# Mutations in a nanobody directed at a Streptomyces Imm50 family immunity protein

Target sequence: MSRVGGDPEDLLDLFDEFPELTGQALFSVHIDERDCRIDLGFENAGLPSRPRRAWVEQGLNAFEMHLTFFGIRDLVLEGWTGTPKHTVHFGWMEEGRTPARDSEVRMEIRGTGELICFTAQSVKLTDVRAYRASQAI

Starting nanobody (VHH) sequence: QVQLVESGGGLVQAGGSLRLSCGASGTRIWINTMGWYRQASGKQRELVASINVFGGTNYADSVKGRFTISRDNAKNTVYLQMNSLKPEDTAVYYCKAVDTLSYSNDEYWGQGTQVTVSS

The predicted pose of the binder on its target:
């Protein structure tokens, strides 16, 4: 099995720091109630900060990344249109409460008239794939 | 092998300030939830401040408005700025890392640095 695009620990090597996701396209939201998980897929312009050599040599100019959130509670989903979100605010909301565990996060993803908000016990970077986007930008 | 090394502790007068540092090796702080804990003599260790992988912070009620957690990913270092120190802030301060963005969920602790606030 290759380290490229598959293994979570290898995916972290693609970055010097957590990439800024505000303003990137949110193209995928997967909610699995049986596992209490949400997977968010983001399309990002350019390559990760530490791209694989082959990606640069192939002229790849975009990548998608997936964040998987586990142990979901307090899910709010408002105004969702079922269309890709090309400009969203992706952020952390602090309510002044002690988290139930150190890895807990409270997330807000806000677009024009749309809101996804939830608390998760943990989050993992689960996939990163580079490609060549055929559209301008 | 992950190591966390605290520094910046010492003796300070009440009302004074100190800045604690936690230098990490063997891990990248940005993939971890990083936290400061303290343990006064004869008491249980308690959370003081934490910063998650997205930059969200949390503080114990007893330190809100006086302490600030921050991080510098390039130096792989987490800081605790402690202002308006009180004698009850006297404790050993520990840095903690919880690996969040990988699947490990491993926890790591530093050795601690003593902070003593005189009245």
């Amino acid at each position: 099995m290759s380290r490229v695009g598959g293994d979570p620990e290898d995916l972290l090597d693609l970055f010097d720091e957590f990439p800024e996701l505000t303003g990137q396209a949110l193209f995928s939201v997967h909610i699995d109630e049986r596992d209490c998980r949400i997977d968010l897929g983001f399309e990002n312009a350019g390559l990760p900060s530490r791209p694989r050599r082959a990606w640069v040599e192939q002229g790849l100019n975009a990548f998608e990344m997936h964040l998987t959130f586990f142990g979901i509670r307090d899910l709010v989903l408002e105004g969702w249109t079922g269309t890709p979100k090309h400009t969203v605010h992706f952020g952390w909301m602090e309510e002044g409460r002690t988290p139930a565990r150190d890895s807990e996060v409270r997330m807000e993803i806000r677009g024009t008239g749309e809101l996804i908000c939830f608390t998760a016990q943990s989050v993992k970077l689960t996939d990163v794939r580079a490609y060549r986007a055929s559209q301008a930008i | 092998q992950v190591q966390l090394v605290e520094s910046g502790g010492g003796l300070v007068q009440a009302g004074g300030s100190l800045r604690l540092s936690c230098g990490a090796s063997g891990t990248r702080i940005w993939i971890n939830t990083m936290g400061w804990y303290r343990q006064a003599s004869g008491k249980q260790r308690e959370l003081v401040a934490s910063i998650n992988v997205f930059g969200g912070t949390n503080y114990a009620d007893s330190v809100k408005g006086r302490f600030t957690i921050s991080r510098d990913n390039a130096k792989n270092t987490v800081y605790l700025q402690m202002n308006s120190l009180k004698p009850e802030d006297t404790a050993v301060y520990y840095c903690k890392a919880v690996d969040t963005l990988s699947y490990s969920n491993d926890e790591y602790w530093g050795q601690g640095t003593q902070v003593t606030v005189s009245s």

Residues are numbered sequentially along each chain, without an antibody numbering scheme. All structures and binding outcomes described here were computed rather than measured.

The site on the immunity protein comprised a helix and loop running from P8 to F18, strand residues including L67, V105 and V123 to L125, and a loop containing D102. The starting binder met the helix and its adjoining loop with R28, W30 and I31 of CDR1, set F54 of CDR2 among hydrophobic side chains, and laid CDR3 along the target's K124 and L125. Each mutant was made from, and compared with, the best design at that point, termed the working design.

## W to L at position 30 and D to S at position 99

This double mutant was predicted to bind less strongly than the starting design. The binder's W30 had covered target residues L12 and F15 to F18 and hydrogen-bonded to the backbone of D16, whereas leucine reached only F18. In CDR3, S99 lost a marginal contact with the target's K124. The shrunken CDR1 contact was the likelier cause, although the two mutations were not separated.

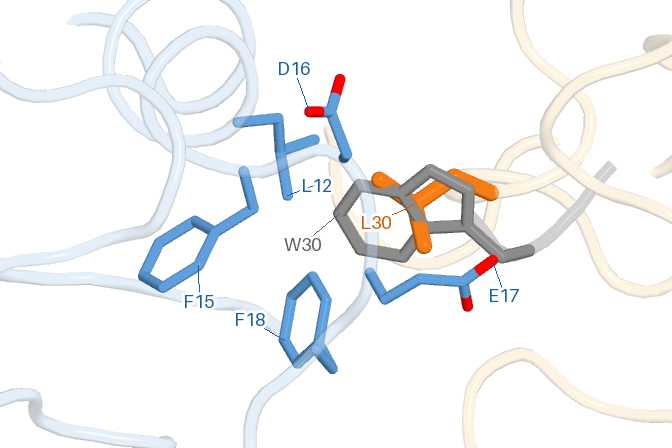
W to L at position 30 beside target L12 and F15 to F18, with the old side chain gray, the new one orange and target residues blue. Throughout, dashed lines are the polar contacts of just the one model drawn; the text goes by what most predictions agree on, which may be fewer bonds.

## G to A at position 56

Under this CDR2 mutation, predicted affinity stayed about the same. Alanine rested against the target's W92, which glycine had only grazed, while the binder's R28 ceased to pack against target L12. The mutation was not retained.

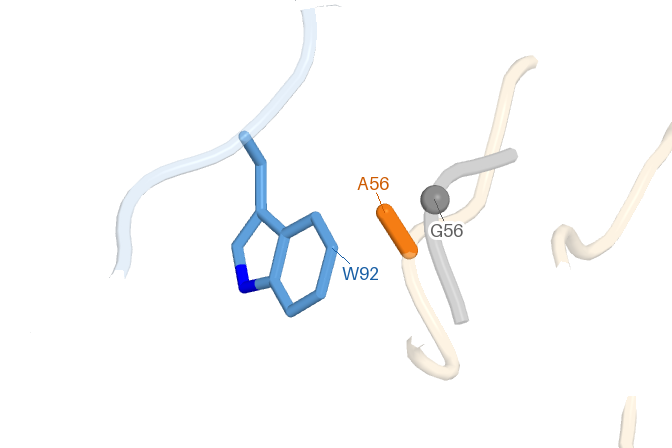
G to A at position 56, with target W92.

## N to D at position 52

Weaker binding was computed for aspartate at this CDR2 position. It exchanged asparagine's packing against the target's V105 for a hydrogen bond to the backbone of G91, and the binder's S102 and N105 lost their hydrogen bonds to target K124. A charge may have been costly to desolvate beside this hydrophobic surface.

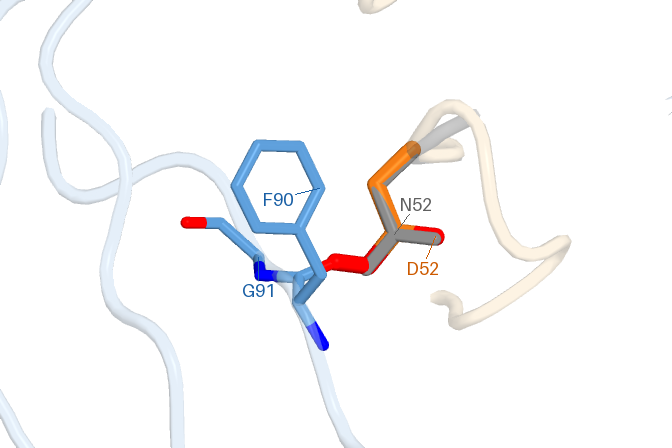
N to D at position 52 near target F90 and G91, with the old binder laid onto the new pose.

## R to M at position 28 and F to W at position 54

With this pair, predicted binding became far worse, and no reliable complex was obtained. The binder's R28 had formed a salt bridge with target D13, which methionine cannot make. Its F54 had nestled among target residues including F18, L67, F90, V105 and V123, where tryptophan may have been too bulky. Either change could have been responsible.

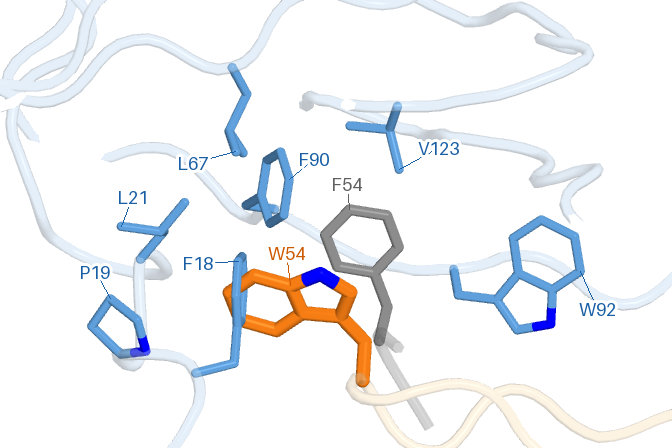
F to W at position 54, laid onto the earlier design's pose, among target residues including F18, L67, F90 and V123.

## W to Y at position 30 and Y to E at position 103

These mutations appeared to hurt predicted binding severely, leaving the binder's placement uncertain. Tyrosine offered a smaller ring than W30 to the target's L12 to F18 stretch. Glutamate replaced the CDR3 ring that had lain against target P8, bringing negative charge toward an already acidic helix. Their individual effects remained unresolved.

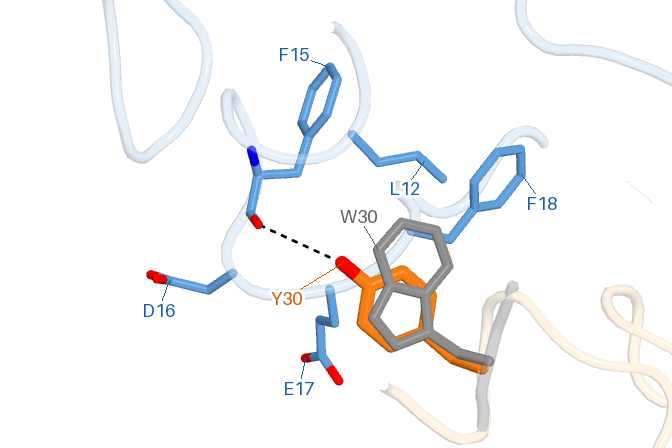
W to Y at position 30, with target L12 and F15 to F18.

## N to Y at position 58 and N to D at position 105

This mutant was predicted to bind more strongly and became the working design. In CDR2, N58 had only skimmed a target loop, whereas Y58 packed against its M93, R97, T98 and P99 and hydrogen-bonded to T98. In CDR3, D105 turned a hydrogen bond with the target's K124 into a salt bridge. Both the broader surface and the complementary charge plausibly contributed.

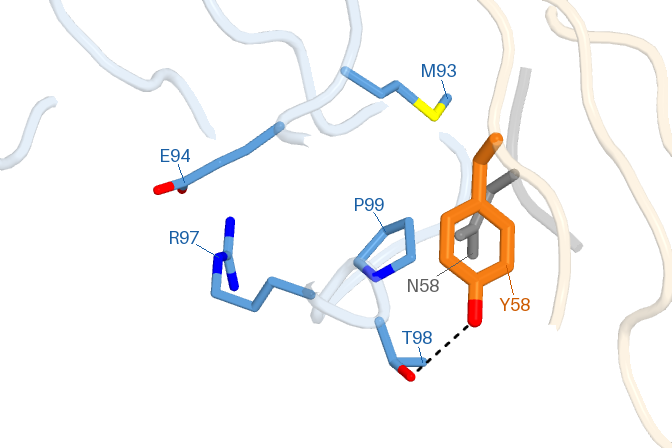
N to Y at position 58, with target M93, E94 and R97 to P99.

## W to A at position 30

Under this mutation, modelled affinity moved downward. Alanine touched only the target's E17, giving up the rest of tryptophan's packing and its hydrogen bond to the D16 backbone. Made alone, the change supported the inference that this shallow stretch of the target needed a broad side chain.

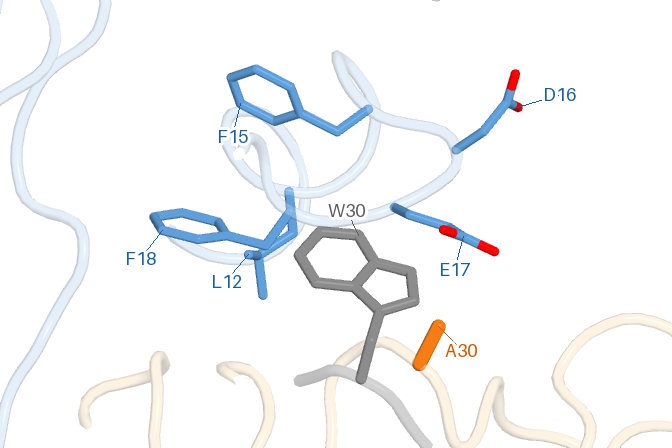
W to A at position 30, with target L12 and F15 to F18.

## N to W at position 52 and G to W at position 56

Much weaker binding was computed for this pair, with no dependable pose. Both original CDR2 residues had lightly brushed the target's W92 and M93, and N52 also V105. Two large indole rings probably exceeded the available room.

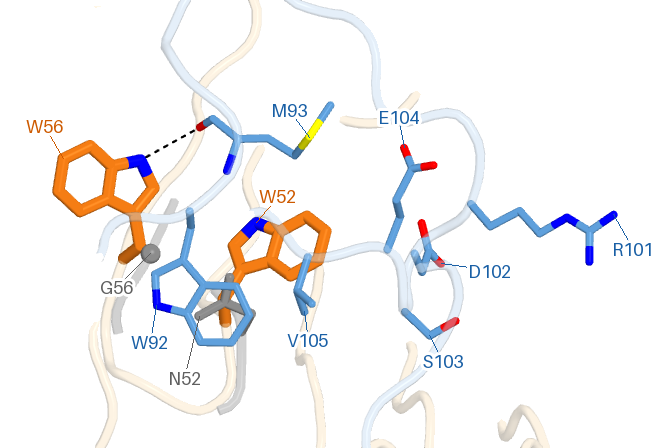
N to W at position 52 and G to W at position 56, near target W92, M93 and R101 to V105.

## D to E at position 99

With glutamate at this CDR3 position, predicted binding improved, and the mutant became the working design. Aspartate had made slight contact with the target's K124, while the longer glutamate lay near the like-charged target E9. That proximity would ordinarily be unfavorable, so the contacts did not explain the gain.

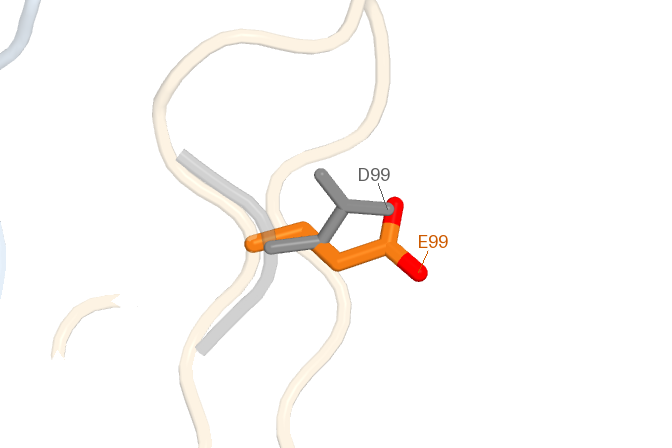
D to E at position 99, with no target residue close enough to be drawn.

## N to R at position 52 and F to W at position 54

This pair appeared to hurt predicted binding greatly. The binder's R52 reached the target's W92 and hydrogen-bonded to the D102 backbone. Its W54 kept target F18 and V105 but exchanged L67 and V123 for F90 and G91. The pose shifted, and the binder's Y58 lost target P99, suggesting that the larger side chains fitted only by displacing the nanobody.

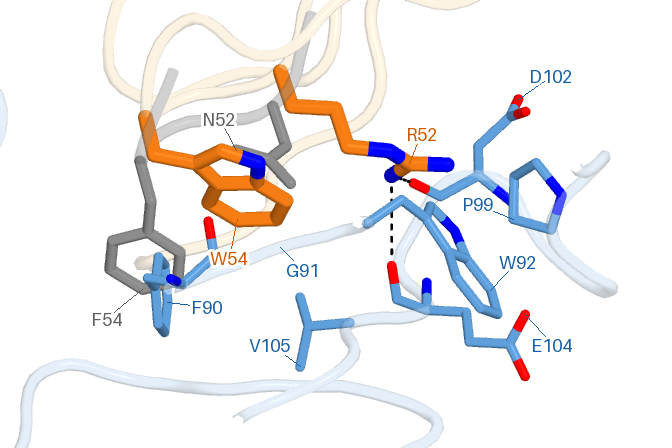
N to R at position 52 and F to W at position 54, with target residues including F90 to W92, D102 and V105.

## S to N at position 102 and D to S at position 105

This CDR3 mutant was predicted to bind less strongly than the working design. The backbone hydrogen bonds from binder positions 102 and 104 to the target's K124 disappeared, as did the salt bridge from position 105. Although the binder's Y103 now leaned on that lysine, packing apparently could not replace the polar network.

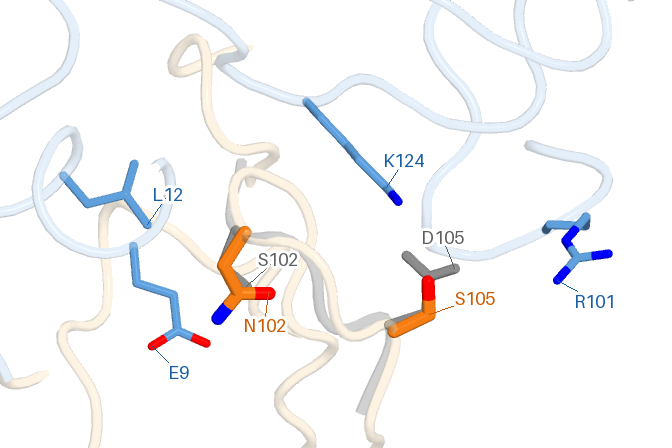
S to N at position 102 and D to S at position 105, with target E9, L12, R101 and K124.

## Y to V at position 58

Under this mutation, computed affinity declined. Tyrosine had lain across the target's R97, T98 and P99, whereas valine merely grazed E94. Hydrophobicity alone seemed insufficient without the reach and flat face of the ring.

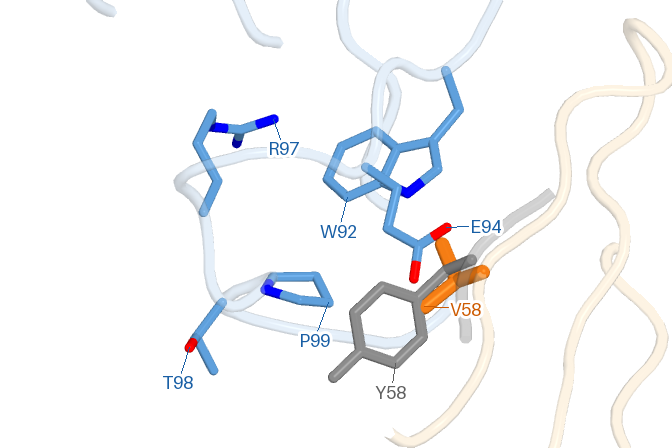
Y to V at position 58, with target W92, E94 and R97 to P99.

## Y to D at position 58

Far weaker binding was computed for aspartate here. It likewise lost the target's R97 to P99, and it settled against the negatively charged E94. Repulsion added to lost packing could explain why it fared worse than valine.

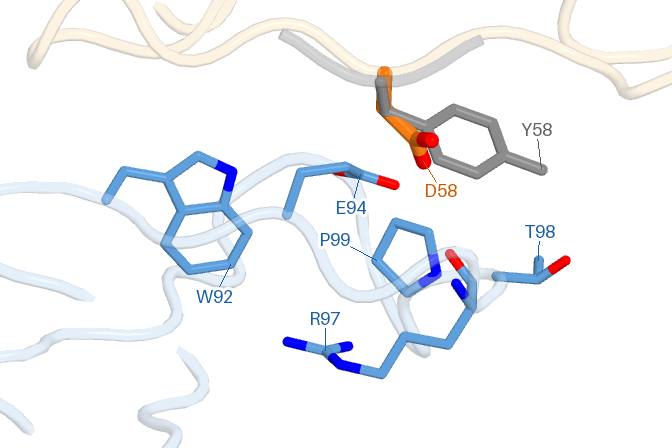
Y to D at position 58, with target W92, E94 and R97 to P99.

## Y to N at position 58 and T to L at position 100

With these mutations, predicted binding worsened. The restored asparagine made only glancing contact with the loop that tyrosine had covered. In CDR3, leucine touched the target's S103 but lost threonine's packing against V123 and its backbone hydrogen bond to K124. Either loss could have contributed.

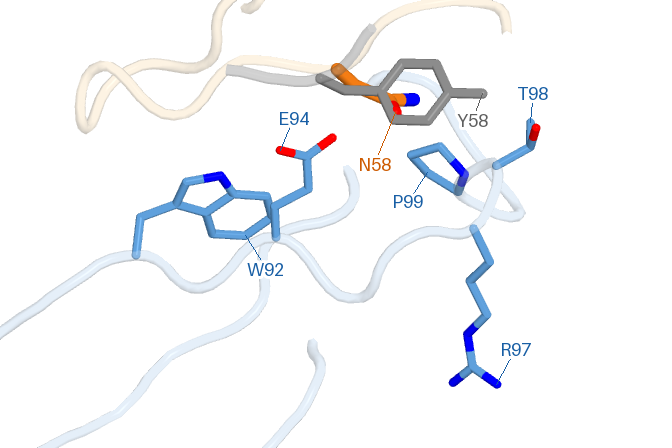
Y to N at position 58, with target W92, E94 and R97 to P99.

## F to H at position 54

Histidine appeared to hurt predicted binding severely. It retained the target's F18 and met F90 and W92, but lost L67, V105 and V123. The smaller, more polar ring was presumably a poor match for this hydrophobic pocket.

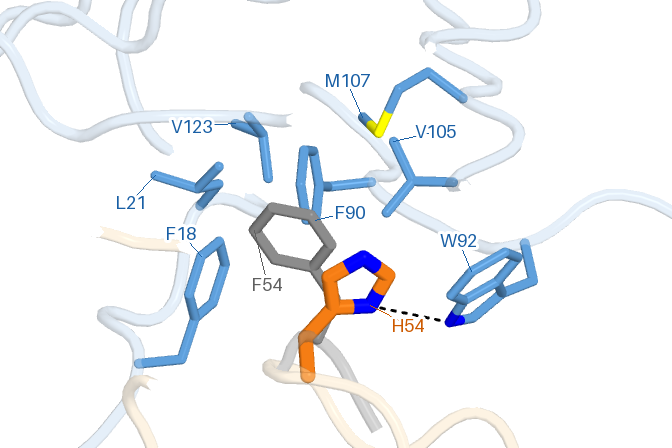
F to H at position 54, among target residues including F18, F90, W92, V105 and V123.

## The resulting design and the target's preferences

The best design carried N to Y at position 58, D to E at position 99 and N to D at position 105. It was predicted to bind far better than the starting nanobody, with moderate confidence in the modelled interface.

Final sequence: QVQLVESGGGLVQAGGSLRLSCGASGTRIWINTMGWYRQASGKQRELVASINVFGGTYYADSVKGRFTISRDNAKNTVYLQMNSLKPEDTAVYYCKAVETLSYSDDEYWGQGTQVTVSS

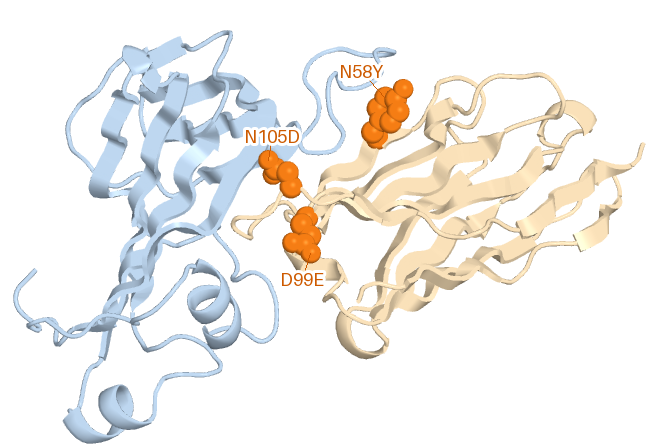
The final complex, with the target pale blue, the binder pale orange and side chains differing from the start as orange spheres.

The predictions favored three aromatic anchors on the binder: tryptophan at position 30 across the target's L12 and F15 to F18, phenylalanine at 54 among F18, L67, V105 and V123, and tyrosine at 58 against R97 to P99. They also favored a CDR3 whose backbone hydrogen-bonded to the target's K124 and L125, with aspartate at 105 pairing with the lysine, although that residue was never tested alone. Glutamate was preferred at binder position 99 for reasons that remained unclear. Salt bridges from the binder's R28 to target D13 and from its K96 to target D102 persisted, but their separate contributions were unknown.

The changes to avoid, by the same predictions, were smaller side chains at binder positions 30 and 58, a polar ring at 54, and negative charge at 52 or 58. Extra bulk at 52, 54 and 56 was also disfavored in the combinations tried, although alanine at 56 was tolerated.